# Reshaping a minibinder for a DUF424 family protein

The target, a DUF424 family protein from Methanopyri: MGRVYVNVFGTEDTVVVALCDEDLPGRVLKHGDLEVEVEPRFYVGENVTEDEALRELERVIEEYRHEKTVAVNALGENACRVVIRAGLAEHDDLGDIAGVPHVQVYLLPRE

The starting minibinder, 67 residues long: MNFEVNGVRIRAEKKGDRIIVEVESLSKEPKAQALQQALVNGGESKDKEAREEARRALKEIVREVLQ

Here is the predicted structure of the unmutated complex.
Amino acid sequence: MGRVYVNVFGTEDTVVVALCDEDLPGRVLKHGDLEVEVEPRFYVGENVTEDEALRELERVIEEYRHEKTVAVNALGENACRVVIRAGLAEHDDLGDIAGVPHVQVYLLPRE
Amino acid sequence: MNFEVNGVRIRAEKKGDRIIVEVESLSKEPKAQALQQALVNGGESKDKEAREEARRALKEIVREVLQ
């Protein structure tokens, strides 16, 4: 299993958990003339194992789910696997940016 | 459901209490480059105009999916 970055940050009504395979930040993902930068300021946080990332994701959901939207953004095969293991998405839900799996999941506040 | 924002195609789907959002294809328009970057980053960007546009689009997408 590869390592991932986990970056957790908040806004007024949302907590973001950004997950990214460790080798992606700083890359530019290209398909023809189109490009997306894997922005370090968004994705880079603590470098952890997939198991550690899963525990951190579950902790954030448990802590904030009743008061904020939890927005999960995962880029890369290992990062997306964490989201799937957390039960937030399935393989068929994953998108693709220039061959790199990507998914965004919004968890609305529970009453 | 399928959405298009300035040539950027997005698929969004409600699954229980979760909303899954996927950027399906990127725009070829040069002026959409900052917007598509912000959409990939969930509405975050240094570029104020792109950030505001992406946040507005994602909010509308979430609202439409919840209906």
């Amino acid at each position: 299993m590869g390592r991932v970055y986990v970056n957790v940050f908040g806004t007024e009504d949302t907590v973001v958990v950004a997950l990214c395979d460790e080798d992606l930040p700083g890359r530019v993902l290209k398909h023809g003339d189109l490009e997306v930068e894997v922005e370090p300021r968004f994705y880079v946080g603590e470098n952890v194992t997939e198991d550690e990332a899963l525990r951190e994701l579950e902790r954030v959901i448990e802590e904030y789910r009743h008061e904020k939207t939890v927005a999960v953004n995962a880029l890369g095969e290992n990062a997306c696997r964490v989201v799937i293991r957390a039960g937030l998405a399935e393989h068929d839900d994953l998108g693709d940016i220039a061959g790199v799996p990507h998914v965004q999941v919004y968890l609305l506040p529970r009453e | 459901m399928n959405f298009e924002v300035n040539g950027v195609r997005i698929r969004a789907e409600k699954k229980g209490d979760r909303i899954i959002v996927e950027v399906e294809s990127l725009s070829k328009e040069p002026k959409a480059q900052a917007l598509q970057q912000a959409l990939v980053n969930g509405g975050e960007s240094k570029d104020k105009e792109a950030r505001e546009e992406a946040r507005r689009a994602l909010k509308e997408i979430v609202r439409e999916v919840l209906q």

The binder's third strand pairs with a target strand through backbone hydrogen bonds to Gln104 and Tyr106. Its first helix lies along target residues Glu35 to Phe42, and its second helix reaches target Leu108. Salt bridges link binder Lys15 to target Asp93, and binder Asp17 to target Arg65 and Arg110.

All structures and binding effects here are model predictions, and experiments might show something different. Each round alters the current lead, initially the starting design, and is compared with it. Changes carry forward only when they bring a predicted gain.

## Round 1: Val62Leu

Val62, in the binder's second helix, has no stable contact with the target. Replacing it with leucine gives a predicted gain, and this variant becomes the current lead. Leu62 rests against target Tyr106, probably because the longer side chain spans a gap to the aromatic ring that valine cannot.

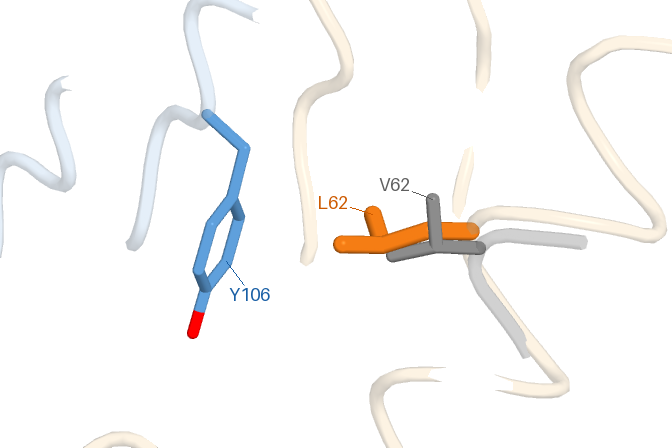
Val62Leu beside target Tyr106, with the old side chain in gray, the new one in orange and the target residue in blue. Each close-up shows one of several predicted models, with close polar atoms joined by dashes; a bond that most other predictions lack is treated as absent in the text.

## Round 2: Leu26Ala

In the current lead, Leu26 of the binder's third strand lies against target His31 and Val36. With alanine here, predicted affinity increases, and the change is kept. Ala26 only grazes target Asp33, and some contacts elsewhere disappear, so the contacts do not explain the improvement.

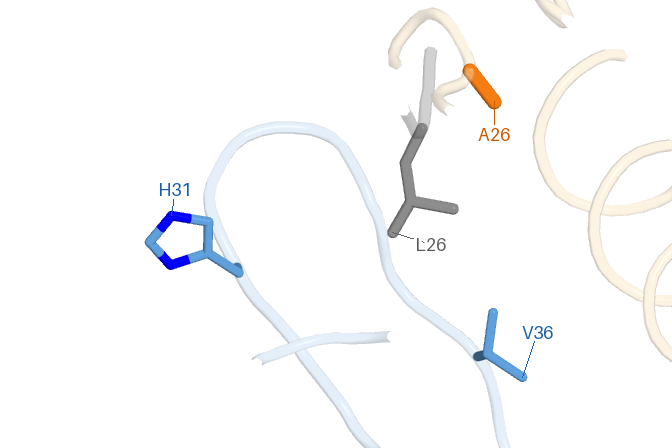
Leu26Ala with target His31 and Val36.

## Round 3: Leu66Pro

Binder Leu66, at the end of the second helix, touches target Leu108. Proline leaves computed binding about the same, so leucine stays. Pro66 hardly reaches target Leu108, suggesting that this contact adds little. Proline usually disrupts helices, but may be tolerated so near the chain's end.

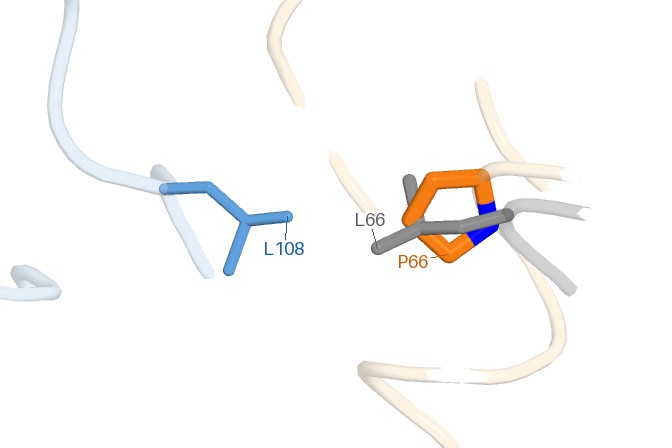
Leu66Pro beside target Leu108.

## Round 4: Glu22Tyr/Leu58Gly

Glu22 in the binder's third strand sits against target Gly95, while Leu58 in its second helix brushes target Tyr106. Changing both produces a predicted loss. Tyr22 still meets target Gly95 and hydrogen-bonds to the backbone of Asp93, while Gly58 has no lasting contact. Glycine may destabilize the helix, though either change could be responsible.

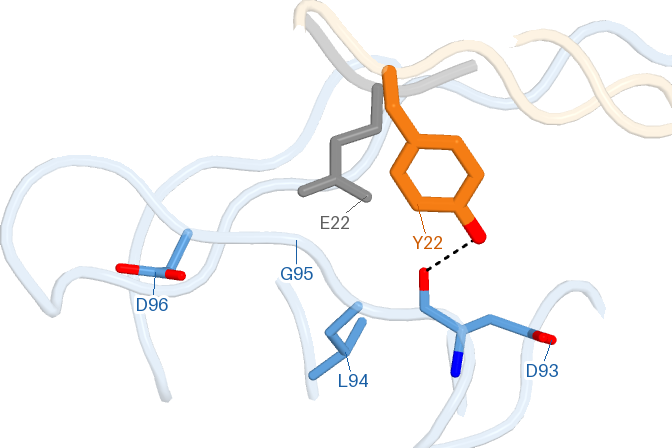
Glu22Tyr with target Asp93, Leu94, Gly95 and Asp96.

## Round 5: Ile19Val

Binder Ile19, in the third strand, pairs its backbone with target Tyr106 and leans on Leu108. Predicted affinity is essentially unchanged with valine, and the current lead stands. Val19 gives up the side-chain contact but preserves the backbone pairing, which probably matters more. Both residues are beta-branched and suit a strand.

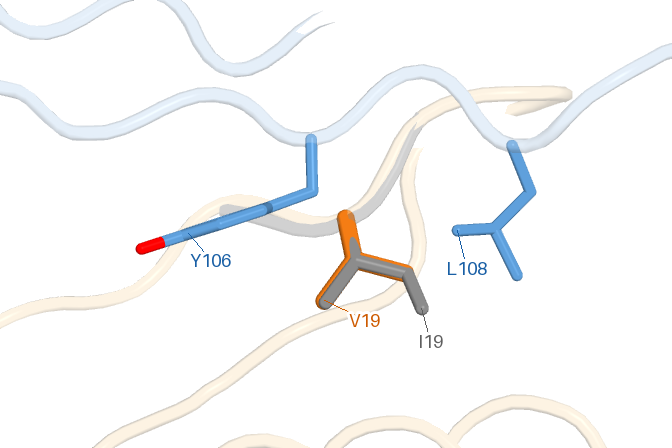
Ile19Val with target Tyr106 and Leu108.

## Round 6: Gln37Ile

Gln37, in the binder's first helix, hydrogen-bonds to the backbone of target Glu37 and lies along that residue and Glu39. Isoleucine causes a large predicted loss. Its side chain cannot hydrogen-bond, and it meets target Leu34 and Val36 instead. The bonds from binder Gln36 to target Glu35 and from binder Asn41 to target Glu39 also vanish, suggesting that the helix sits differently.

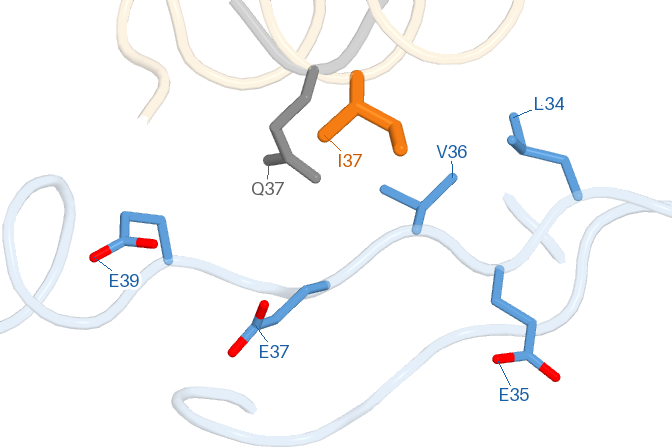
Gln37Ile with target Leu34, Val36, Glu37 and Glu39.

## Round 7: Ser25Val/Gln37Tyr

Binder Ser25, in the third strand, skims target Leu34, and binder Gln37 lies against target Glu37 and Glu39. When both are replaced, the modelled interaction gets much weaker. Val25 reaches target Val36 and Ile97, and Tyr37 hydrogen-bonds to target Glu39. However, binder Gln36 and Asn41 again lose their hydrogen bonds, which may outweigh the additions.

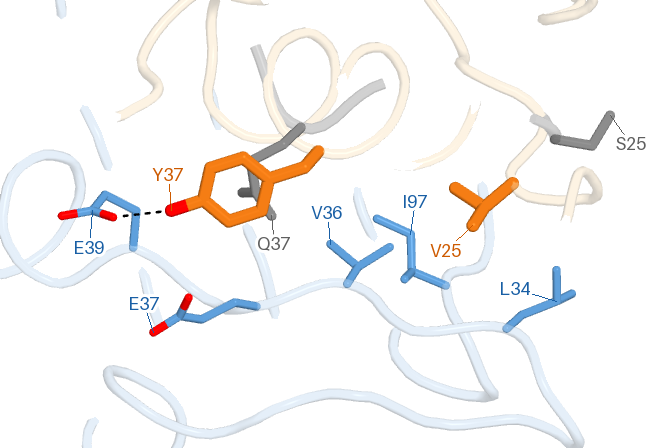
Ser25Val/Gln37Tyr with target Leu34, Val36, Glu37, Glu39 and Ile97.

## Round 8: Gln37Tyr

Here tyrosine alone replaces binder Gln37, the neighbor of target Glu37 and Glu39. Computed binding goes down sharply, so the drop does not require Ser25Val. Tyr37 touches target Val36 and retains the bond to the Glu37 backbone, yet the same neighboring hydrogen bonds break. Glutamine's slim, polar side chain seems to support an arrangement that neither isoleucine nor tyrosine preserves.

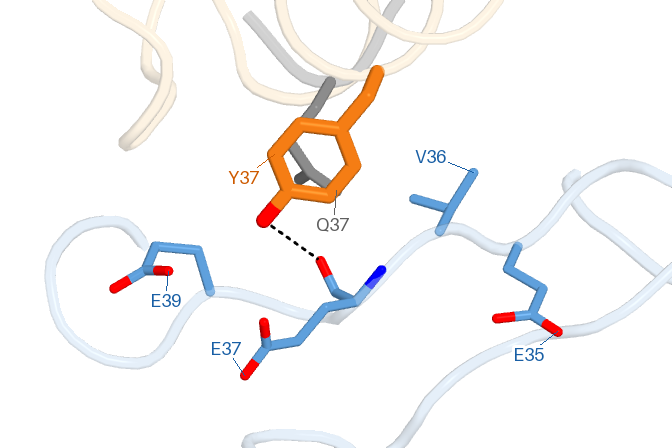
Gln37Tyr with target Glu35, Val36, Glu37 and Glu39.

## Round 9: Ile19Tyr/Asn41Leu

Binder Ile19 contacts target Tyr106 and Leu108. Asn41, in the binder's first helix, hydrogen-bonds to target Glu39 and touches Phe42. The double variant is expected to be a weaker binder. Tyr19 adds packing against target Tyr106, while Leu41 meets target Glu39, Phe42 and Tyr43 without the hydrogen bond. Depriving the carboxylate of a polar partner may be the cost, but the changes are not separated.

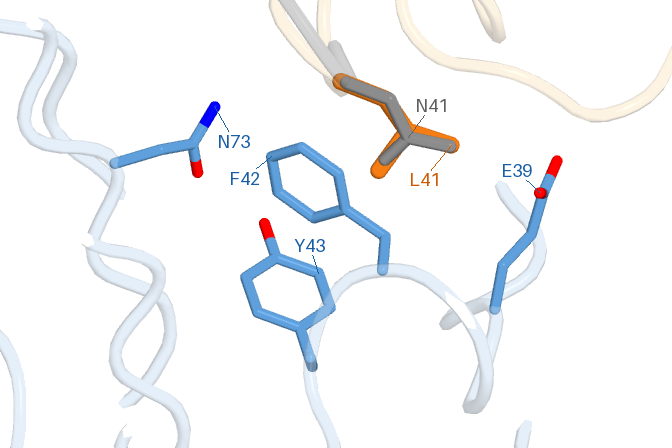
Asn41Leu with target Glu39, Phe42, Tyr43 and Asn73.

## Round 10: Val40Ala/Leu58Phe

Val40, in the binder's first helix, nestles against target Val36 and Ile97, with its backbone bonded to target Asn73 and Gln104. Binder Leu58 lightly touches target Tyr106. With both changed, predicted affinity decreases greatly. Phe58 settles against target Tyr106, but Ala40 falls short of target Ile97, and the contacts of binder Asn41 rearrange. An underfilled hydrophobic site is plausible, although the phenylalanine could also contribute.

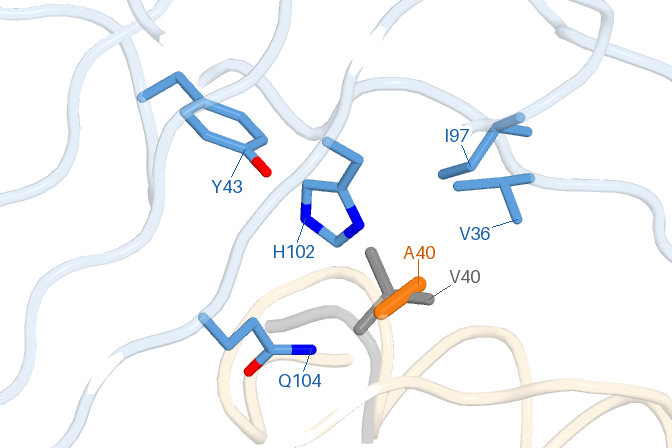
Val40Ala with target Val36, Tyr43, Ile97, His102 and Gln104.

## Round 11: Glu44Pro

Glu44, in the loop after the binder's first helix, rests on target Phe9 and Phe42. Proline brings a large predicted loss. Pro44 holds on to target Phe42 only, and binder Asn41 trades its usual bond with target Glu39 for bonds to the target backbone. Proline's restricted geometry may reshape the loop and disturb the adjoining helix.

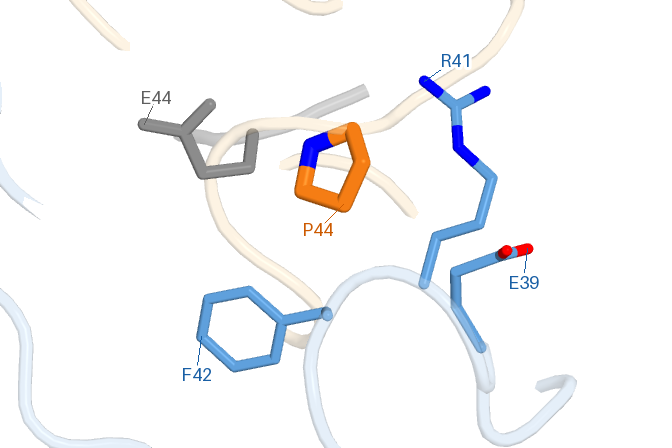
Glu44Pro with target Glu39, Arg41 and Phe42, the old binder superimposed on the new pose.

## Round 12: Glu24Ile/Gln36Phe

Binder Glu24, in the third strand, makes only glancing contact with target Leu34. Gln36, in the binder's first helix, touches the same leucine and hydrogen-bonds to the backbone of target Glu35. The modelled interaction gets stronger, and both changes enter the current lead.

Phe36 fits against target His31, Leu34, Val36 and Ile97, while the backbone of Ile24 bonds to target His31. Binder Val40 no longer touches target Val36 or Ile97. Covering this largely hydrophobic patch with a ring probably repays the lost glutamine bond, but the credit belongs to the pair.

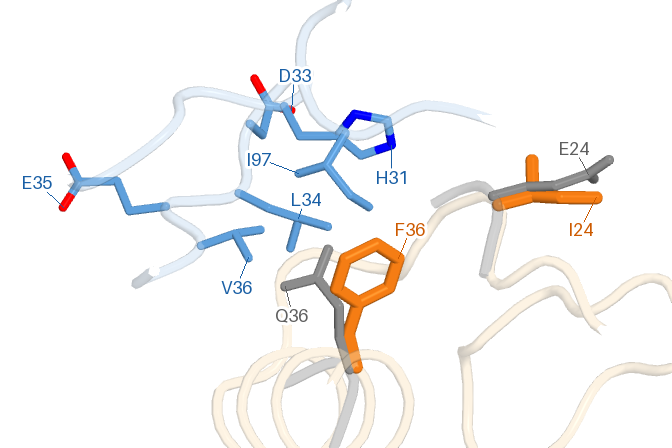
Glu24Ile/Gln36Phe with target His31, Asp33, Leu34, Glu35, Val36 and Ile97.

## Round 13: Lys28Ser/Glu44Pro

Both positions lie in binder loops: Lys28 forms a salt bridge with target Asp33, and Glu44 meets target Phe9 and Phe42. Computed binding goes down. Neither Ser28 nor Pro44 maintains a target contact, and binder Asn41 loses its bond to target Glu39. Round 11 makes proline a likely contributor, while the cost of removing the salt bridge remains unknown.

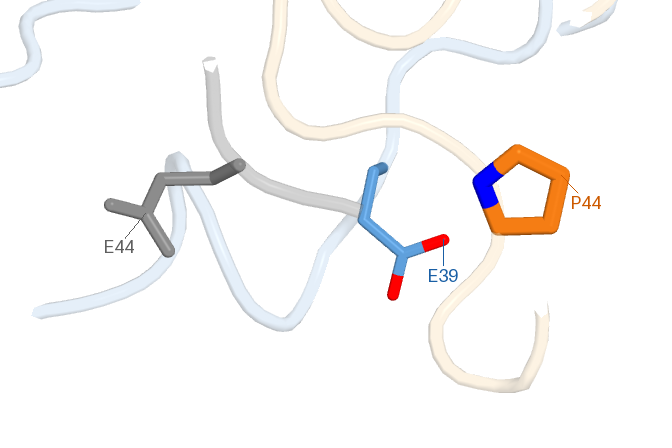
Glu44Pro near target Glu39, with the old binder overlaid on the new pose.

## Round 14: Val40His/Leu58Val

Binder Val40 now contributes a backbone hydrogen bond to target Asn73, and binder Leu58 just reaches target Tyr106. The result of changing both is a predicted loss. His40 contacts target Val36, Leu75 and His102 and hydrogen-bonds to Tyr43, while Val58 meets target Tyr106. Binder Phe36, however, loses touch with target His31. The new histidine may crowd the site, or valine may suit the second helix less well than leucine.

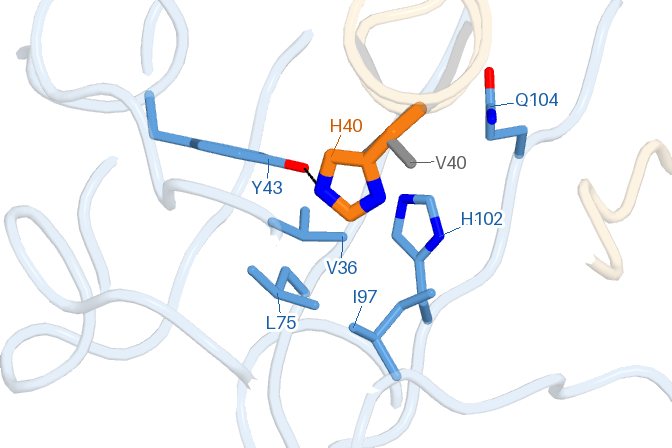
Val40His with target Val36, Tyr43, Leu75, Ile97, His102 and Gln104.

## Round 15: Ile20Tyr/Asn41Phe

Ile20, in the binder's third strand, lies against target Asp93, while binder Asn41 bonds to target Glu39 and touches Phe42. With aromatic residues at both positions, predicted affinity decreases. Tyr20 adds contacts with target Leu88, Ala89 and Val105, and Phe41 spreads over target Val36, Glu39, Phe42 and Tyr43. As in round 9, extra packing may fail to replace asparagine's hydrogen bond, though the tyrosine could share the blame.

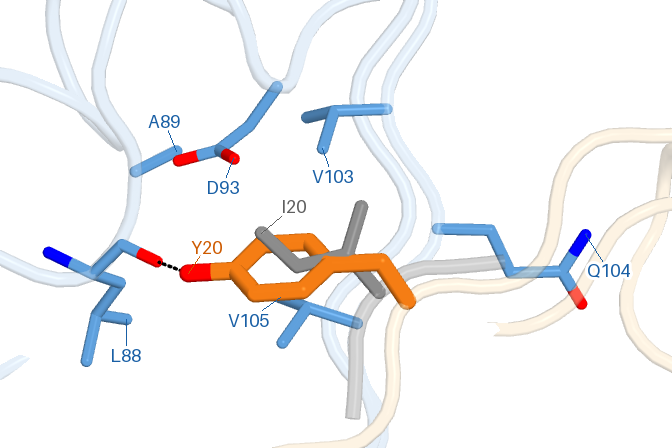
Ile20Tyr with target Leu88, Ala89, Asp93 and Val105.

## Round 16: Ile20Leu

Binder Ile20, next to target Asp93, now becomes its isomer leucine. Computed binding holds roughly steady, so isoleucine remains. Leu20 touches target Val105 as well as Asp93, suggesting that either aliphatic shape fits and that the added contact is worth little.

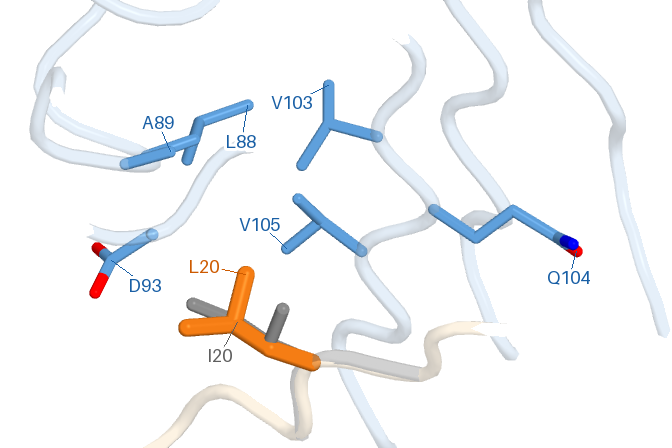
Ile20Leu among target Leu88, Ala89, Asp93 and Val105.

## Round 17: Lys15Asn

Lys15, in the binder's second strand, forms a salt bridge with target Asp93. Asparagine gives no clear predicted gain or loss and is not adopted. Asn15 has no persistent target contact. The bridge may offer little net benefit, as is common for charges that water can solvate.

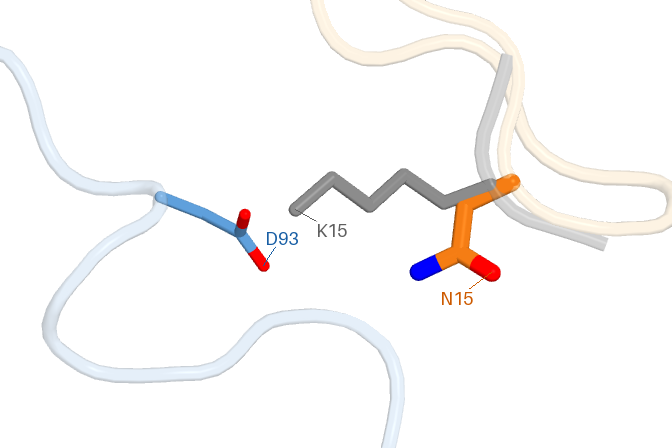
Lys15Asn beside target Asp93.

## The resulting design: Glu24Ile/Leu26Ala/Gln36Phe/Val62Leu

The best design of the series is the lead from round 12, which is expected to be a much stronger binder than the start and has a confidently predicted interface.

Its sequence: MNFEVNGVRIRAEKKGDRIIVEVISASKEPKAQALFQALVNGGESKDKEAREEARRALKEILREVLQ

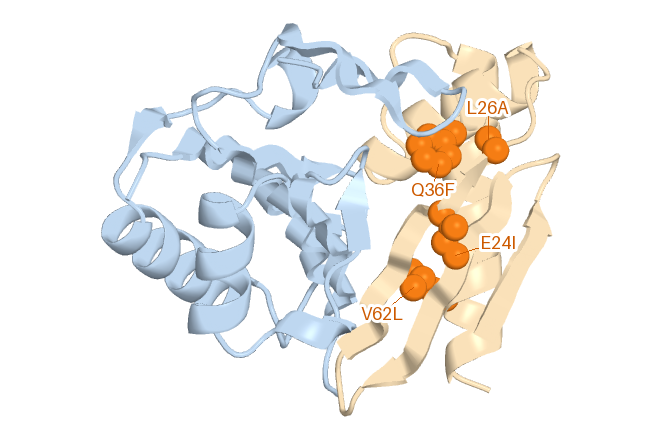
The final complex, with the target in pale blue, the binder in pale orange and the side chains that differ from the start as orange spheres.

## What this target wants from a binder

The predictions favor a binder that pairs its strand, through the backbones of positions 19 and 21, with target Tyr106 and Gln104, and adds hydrophobic contact at selected sites. They prefer leucine at binder position 62, against target Tyr106, and alanine over leucine at 26. They also favor binder Phe36 together with Ile24, with the ring covering target His31, Leu34, Val36 and Ile97.

Along target Glu37 to Phe42, the preference is for polar partners. Binder Gln37 has the clearest support, and Glu44 fares much better than proline. Asparagine at binder position 41 and valine at 40 also appear worth keeping, although they are only changed in pairs. Every variant that loses the usual hydrogen bond from binder Asn41 to target Glu39 shows a predicted loss.

Binder positions 15, 19, 20 and 66 tolerate the single changes tried. The predictions argue against isoleucine or tyrosine at binder position 37, proline at 44, and bulk that adds contacts at the expense of the polar network around target Glu39.